# Minibinder design against small archaeal modifier protein 2 from Methanosarcinaceae

Target sequence: MSKKVHVRIQAGALCGAMEEISEQTVEIGENLTYENLLDILGINDGTVIVLNEGNAVPLDGIISSDKLTVMRVVSGG

Starting binder: DKFNKKLDIEIDGKVITIPVKSFDVSKKEIYETAKENNFPPIDESFINLIYYLIRFYKRKLKKGDFKKDGEYIELEHEGIIYRLIRVEQ

Predicted complex (target, then binder):
Amino acid sequence: MSKKVHVRIQAGALCGAMEEISEQTVEIGENLTYENLLDILGINDGTVIVLNEGNAVPLDGIISSDKLTVMRVVSGG
Amino acid sequence: DKFNKKLDIEIDGKVITIPVKSFDVSKKEIYETAKENNFPPIDESFINLIYYLIRFYKRKLKKGDFKKDGEYIELEHEGIIYRLIRVEQ
Repeated sequence: MSKKVHVRIQAGALCGAMEEISEQTVEIGENLTYENLLDILGINDGTVIVLNEGNAVPLDGIISSDKLTVMRVVSGG
Repeated sequence: DKFNKKLDIEIDGKVITIPVKSFDVSKKEIYETAKENNFPPIDESFINLIYYLIRFYKRKLKKGDFKKDGEYIELEHEGIIYRLIRVEQ
């Protein structure tokens, strides 16, 4: 069994480097974790926070919705 | 070298300092600190965001990042900039 999850990837907004937002739909199995999804998308989990319908989640949690946002965390100083 | 680890959280220009001994700050502690500093209405998504930003910061520290004061992480969510800044005492 699979489900479709809409993933919005927000990158670069705070640093001004990338204003683009990419969206895609991914078919996943049941019991897939957020970090598994990041691996499928080729996203380094050390660079992002995942929001489950606007709420930040632990990356080892099981994906529980069909609407996710991946937010890039900017470092500086 | 003994110090209390501290993390400045800057939200919309207002800064609060959380003593983060092991970066295992509970959601209750985040709520109480925000309340004491008269942050805007606090809901679950705010507390969760701060909680996971602190854990993100903790992972970076364990990897040897953020060795100097003033190094930070930040993100923008719903028009609000959240910044977590390393502060040495």

Every structure and outcome here is a model's prediction of the interface, and none is a laboratory measurement.

## 1. Isoleucine 73 to serine, leucine 75 to isoleucine

In the binder's third strand, Ile73 rests on the target's Val73 and Leu75 on its Met71. Changing both is predicted to be harmful, so the starting design remains the reference. No reliable pose emerges. Polar serine may leave Val73 poorly covered, though either substitution could be responsible.

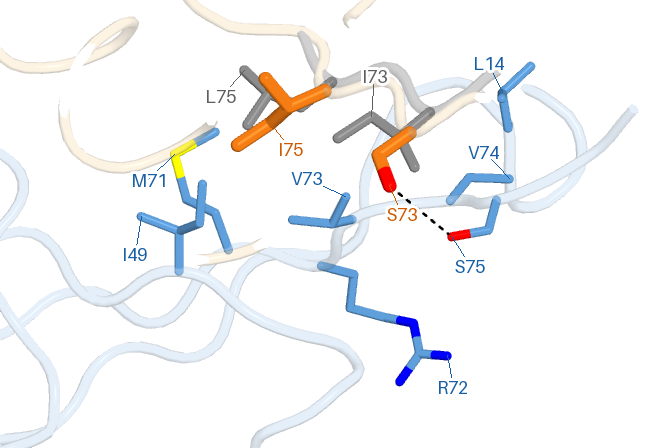
Isoleucine 73 to serine and leucine 75 to isoleucine near target Met71 and Val73, with old side chains gray, new ones orange and target residues blue. Only one of the repeated predictions is pictured each time, with dashes for its possible hydrogen bonds; some don't hold up in repeat predictions, and the text doesn't count them.

## 2. Serine 45 to lysine

Ser45, in the binder's second helix, only grazes the target's Gly54 and Asn55. Lysine is predicted to be helpful, and this variant becomes the reference. It lies against both loop residues, probably because its longer chain spans a gap that serine cannot.

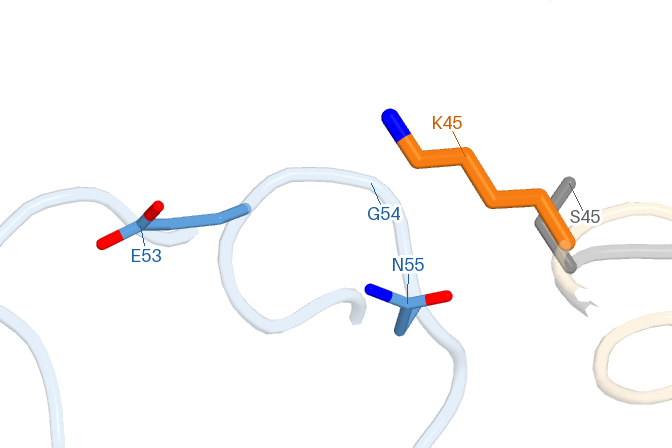
Serine 45 to lysine beside target Glu53, Gly54 and Asn55.

## 3. Phenylalanine 56 to arginine, glutamate 74 to histidine

The binder's helical Phe56 covers target Gly46, Thr47, Ile49 and Val73. Its strand residue Glu74 touches target Leu14 and forms a backbone hydrogen bond with Val74. The pair is predicted to be very harmful and is dropped. The model cannot place the binder confidently. Burying arginine's charge on a largely nonpolar patch is a plausible cause, but histidine may contribute.

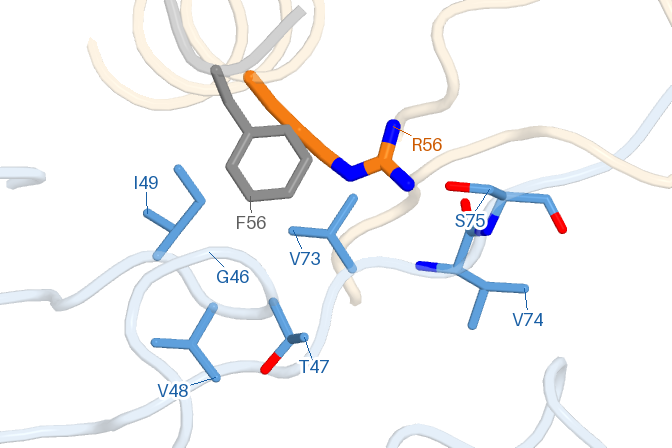
Phenylalanine 56 to arginine, overlaid on the earlier pose, near target Gly46, Thr47, Ile49 and Val73.

## 4. Glutamate 74 to valine

Binder Glu74, which meets target Leu14 and Val74, now changes alone. The prediction is again very harmful, and the reference stands. No dependable pose remains. Valine could in principle keep the backbone bond, so its short, branched side chain may be a poor fit beside Leu14.

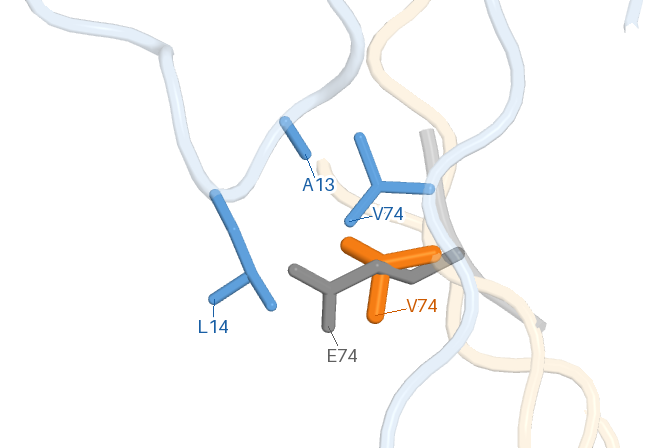
Glutamate 74 to valine near target Ala13, Leu14 and Val74.

## 5. Leucine 49 to arginine, tyrosine 72 to glutamate

Leu49 in the binder's second helix brushes target Ala56. Tyr72 in its third strand bonds to target Gly76 through the backbone and lies over Gly76 and Gly77. This variant is predicted to be strongly harmful and is discarded. Its placement is uncertain, and the effects of the two new charges cannot be separated.

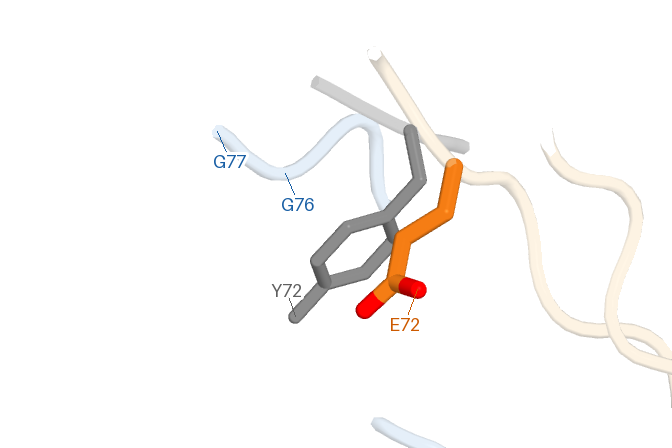
Tyrosine 72 to glutamate near target Gly76 and Gly77.

## 6. Tyrosine 52 to glutamate, phenylalanine 56 to leucine

On the binder's second helix, Tyr52 lies along target Ala56, Val57 and Pro58, while Phe56 covers Gly46, Thr47, Ile49 and Val73. Together the substitutions are predicted to be helpful, giving a new reference.

Glu52 keeps tyrosine's partners, and Leu56 gives up only Thr47. Binder Asn48 trades its hydrogen bond to the target's Ala56 backbone for one to Asn55. Binder Arg59 now bonds to the backbone of target Asp45 and touches target Leu59. Smaller side chains may let the helix settle more closely, though neither earns the credit alone.

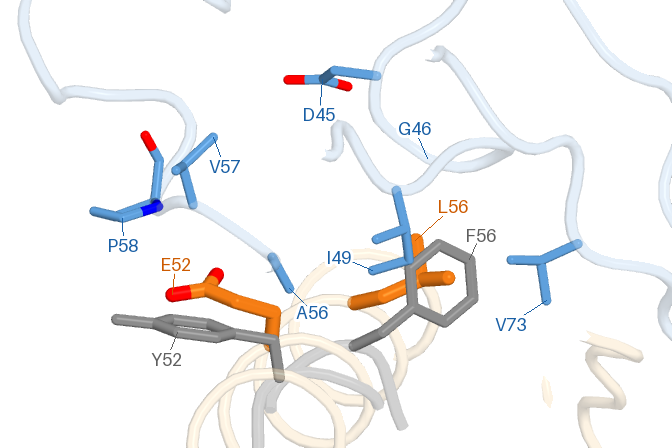
Tyrosine 52 to glutamate and phenylalanine 56 to leucine against target Gly46, Ile49, Ala56, Val57, Pro58 and Val73.

## 7. Leucine 75 to valine

The binder's Leu75 contacts target Met71 and Val73. Shortening it is predicted to be harmless but brings no gain, so the reference is unchanged. Valine keeps Val73 and loses Met71, suggesting that this reach to Met71 is dispensable.

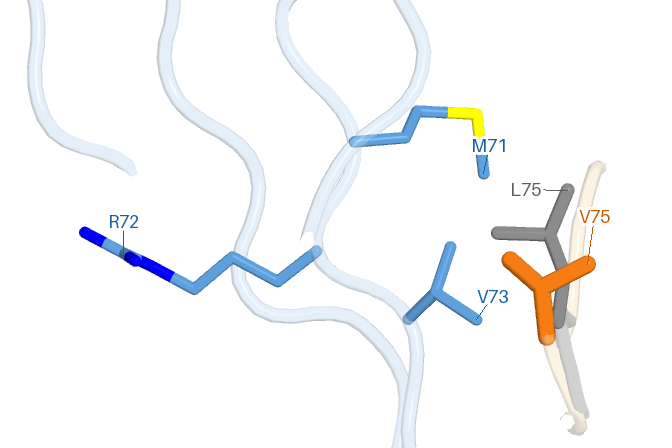
Leucine 75 to valine near target Met71 and Val73.

## 8. Phenylalanine 3 to tyrosine, lysine 60 to arginine

Binder Phe3 sits in a loop with no lasting target contact. Lys60, on the second helix, rests on target Gly46 and hydrogen bonds to its backbone and to Ser75. The variant is predicted to be helpful and takes over as the reference. Tyr3 also stays clear, and Arg60 repeats lysine's contacts. Arginine's broader hydrogen-bonding group may fit better, but the contacts do not explain the gain.

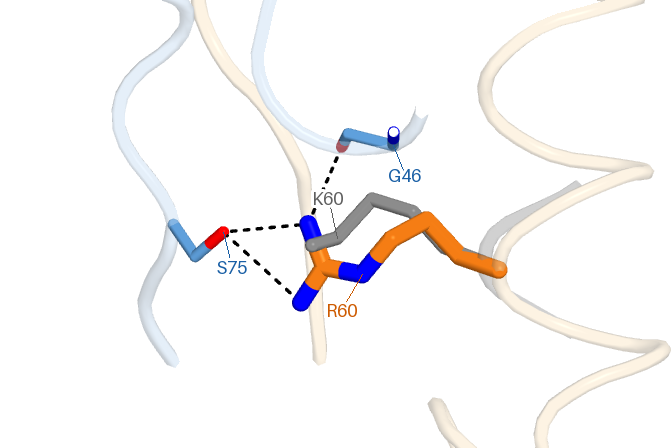
Lysine 60 to arginine beside target Gly46 and Ser75.

## 9. Glutamate 44 to lysine, lysine 45 to arginine, arginine 60 to tyrosine

Along the binder's second helix, Glu44 skims target Asn55, Lys45 meets Gly54 and Asn55, and Arg60 engages Gly46 and Ser75. Predicted to be harmful, the combination is not kept.

Lys44 stays marginal, Arg45 bonds to the target's Gly54 backbone but leaves Asn55, and Tyr60 keeps Gly46 but loses Ser75. Binder Leu49 and Phe66 gain contacts, yet Leu56 leaves target Val48 and Ile49, and Arg59 loses its bond to the Asp45 backbone. The helix probably sits less well.

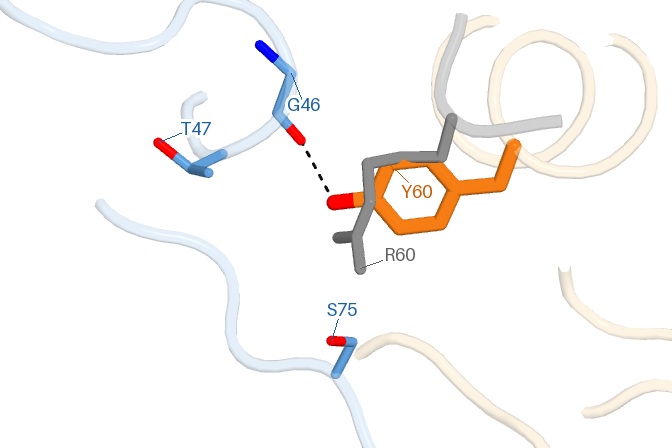
Arginine 60 to tyrosine near target Gly46, Thr47 and Ser75.

## 10. Leucine 53 to threonine, isoleucine 73 to leucine

The binder's helical Leu53 contacts target Ile49, and its strand residue Ile73 contacts Val73. The pair is predicted to be harmful, leaving the reference in place. Leu73 still meets Val73, but Thr53 hardly reaches Ile49. Binder Asn48 and Leu75 also stop resting on target Asn55 and Met71, respectively. Poorer nonpolar cover of Ile49 is the likelier cause.

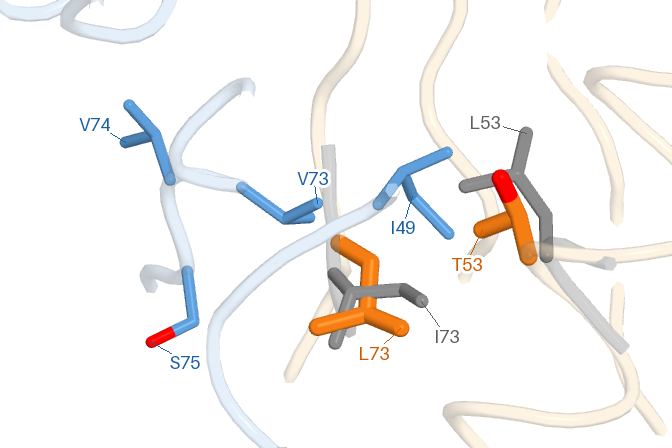
Leucine 53 to threonine and isoleucine 73 to leucine near target Ile49 and Val73.

## 11. Tyrosine 72 to glutamine, glutamate 74 to lysine

Binder Tyr72 and Glu74 make backbone bonds to target Gly76 and Val74, and Tyr72 also covers Gly76 and Gly77. Replacing both is predicted to be neutral, and the reference stays. Both bonds survive. Gln72 loses Gly77, Lys74 touches target Leu14, and binder Arg59 gains a bond to the target's Val48 backbone. Since lysine is tolerated where valine is not, length and flexibility may matter more than charge at position 74.

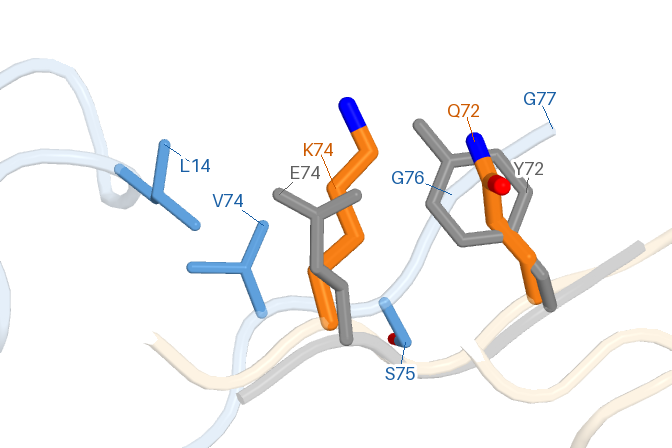
Tyrosine 72 to glutamine and glutamate 74 to lysine along target Leu14, Val74, Gly76 and Gly77.

## 12. Glutamate 52 to tyrosine, arginine 59 to leucine

Binder Glu52 lies along target Ala56, Val57 and Pro58. Arg59 forms a salt bridge and a backbone hydrogen bond with target Asp45 and touches target Leu59. This variant is predicted to be harmful and is set aside.

Tyr52 keeps the same partners, but the new leucine merely grazes target Gly46. Binder Asn48 also loses target Asn55, and Leu56 loses Val48. Losing the charge pairing with Asp45 probably matters, though tyrosine may share the blame.

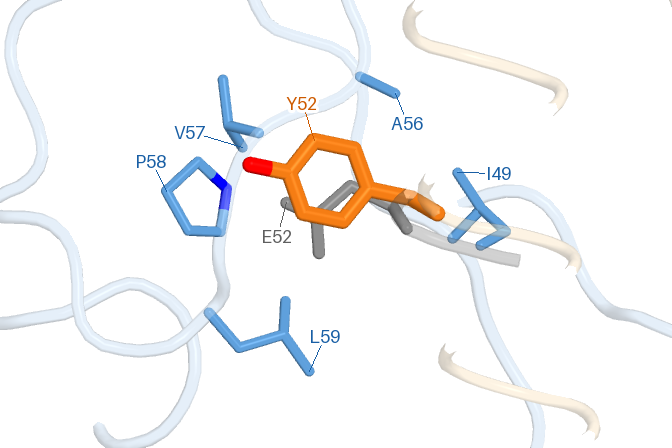
Glutamate 52 to tyrosine beside target Ala56, Val57 and Pro58.

## 13. Glutamate 71 to valine, glutamate 76 to lysine

In the binder's third strand, Glu71 lightly touches target Gly76 and Gly77, as Glu76 does Ala13, Leu14 and Met71. The result is predicted to be harmful, so neither substitution is kept. Val71 gains a backbone bond to target Gly76, Lys76 remains peripheral, and binder Leu56 loses target Val48. These small shifts offer no clear explanation.

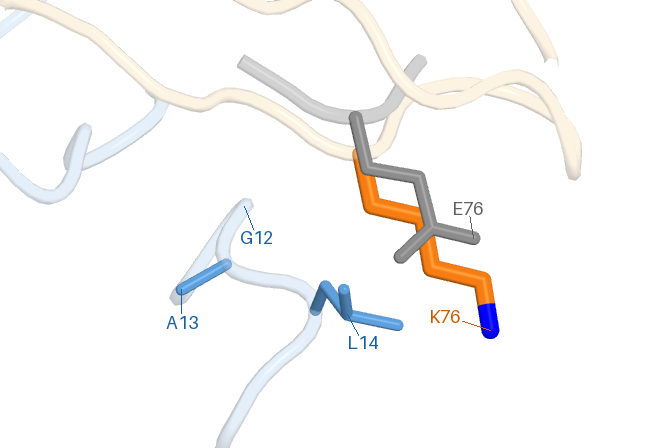
Glutamate 76 to lysine near target Gly12, Ala13 and Leu14.

## 14. Valine 20 to alanine, threonine 33 to leucine, glutamate 71 to aspartate

Binder Val20, in a loop, and Thr33, in the first helix, have no consistent target contact. Glu71 just reaches target Gly76 and Gly77. The set is predicted to be helpful and becomes the reference. Contacts are essentially unchanged, so any explanation is tentative. Leucine favors helices more than threonine does and might steady the binder's fold.

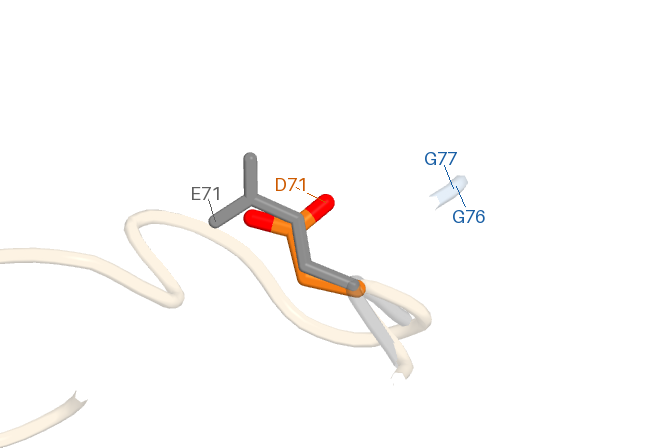
Glutamate 71 to aspartate near target Gly76 and Gly77.

## 15. Isoleucine 42 to proline, isoleucine 73 to leucine, leucine 75 to valine

The binder's loop residue Ile42 makes no regular target contact. Ile73 now only skims target Val74 and Ser75, while Leu75 meets Met71 and Val73. The changes are predicted to be harmless, without displacing the reference.

Pro42 stays clear, Leu73 reaches target Val73, and Val75 keeps leucine's partners. Binder Leu49, Tyr72 and Glu76 gain contacts, while Leu56 loses target Val48. The strand appears to tolerate similar nonpolar side chains.

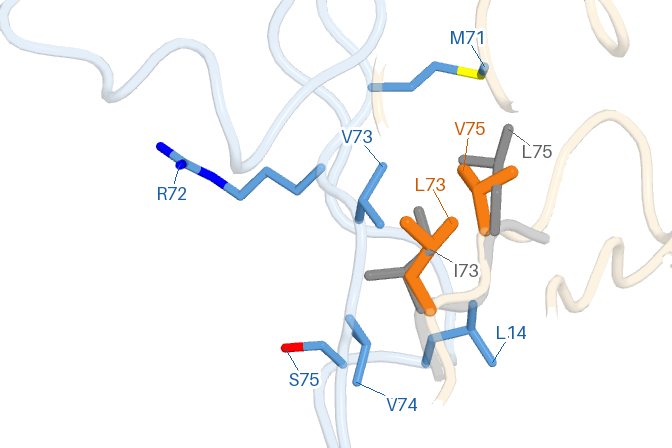
Isoleucine 73 to leucine and leucine 75 to valine near target Met71 and Val73.

## 16. Phenylalanine 66 to lysine

Phe66 lies in a binder loop without a stable target contact. Lysine here is predicted to be harmful and is rejected. It makes no steady contact either, but binder Tyr72 gains target Ser75 and Leu56 loses Val48. The effect is presumably indirect, perhaps because the ring supports the binder's own structure.

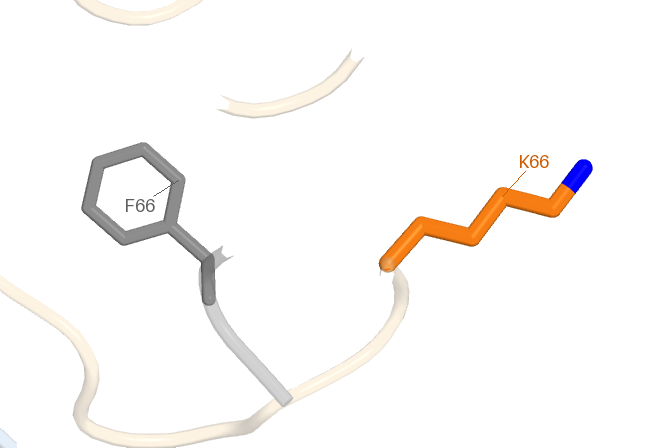
Phenylalanine 66 to lysine, with the old binder overlaid on the new pose and no target residue close enough to draw.

## 17. Arginine 60 to alanine

The binder's Arg60 rests on target Gly46 and hydrogen bonds to Ser75. Trimming it is predicted to be harmful, and the reference holds. Alanine loses both contacts, suggesting that this position needs a long hydrogen-bond donor.

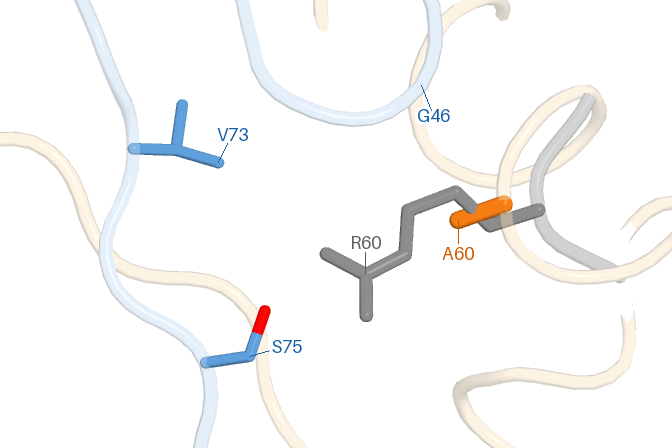
Arginine 60 to alanine near target Gly46, Val73 and Ser75.

## Final design

The best design is variant 14, which also carries the substitutions of variants 2, 6 and 8. It is predicted to be far better than the start, with a confidently modelled interface.

Final binder: DKYNKKLDIEIDGKVITIPAKSFDVSKKEIYELAKENNFPPIDEKFINLIYELIRLYKRRLKKGDFKKDGDYIELEHEGIIYRLIRVEQ

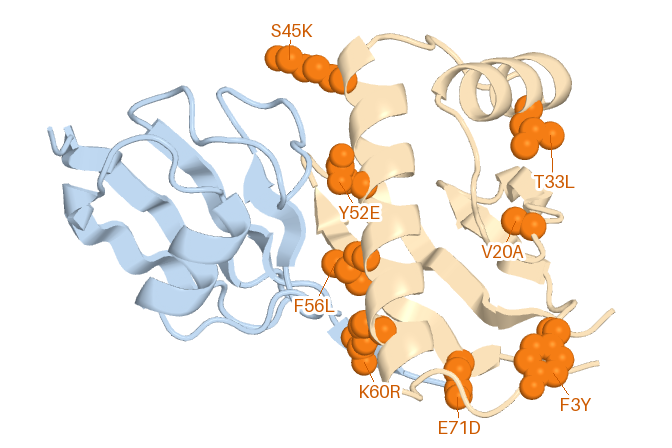
The final complex, with the target pale blue, the binder pale orange and side chains that differ from the start as orange spheres.

## What the predictions favor

The binder's second helix and third strand carry the interface. On the helix, the predictions favor nonpolar Leu53 and Leu56 over target Ile49, with Leu56 also covering Gly46, Val48 and Val73. Long, basic side chains surround this patch: Lys45 at target Gly54, Arg59 and Lys63 at Asp45, and Arg60 at Gly46 and Ser75. Binder Asn48 bonds to target Asn55, and Glu52 follows the loop from Ala56 to Pro58.

On the strand, they favor backbone pairing from binder positions 72 and 74 to target Gly76 and Val74. Position 74 suits glutamate or lysine, while 73 and 75 suit aliphatic side chains near target Val73 and Met71.

The clearest substitutions to avoid in the binder are valine at 74, lysine at 66 and alanine at 60, each predicted to be harmful alone. Arginine at 56, small polar residues at 53 or 73, and leucine at 59 also look unfavorable, though they appear only alongside other substitutions.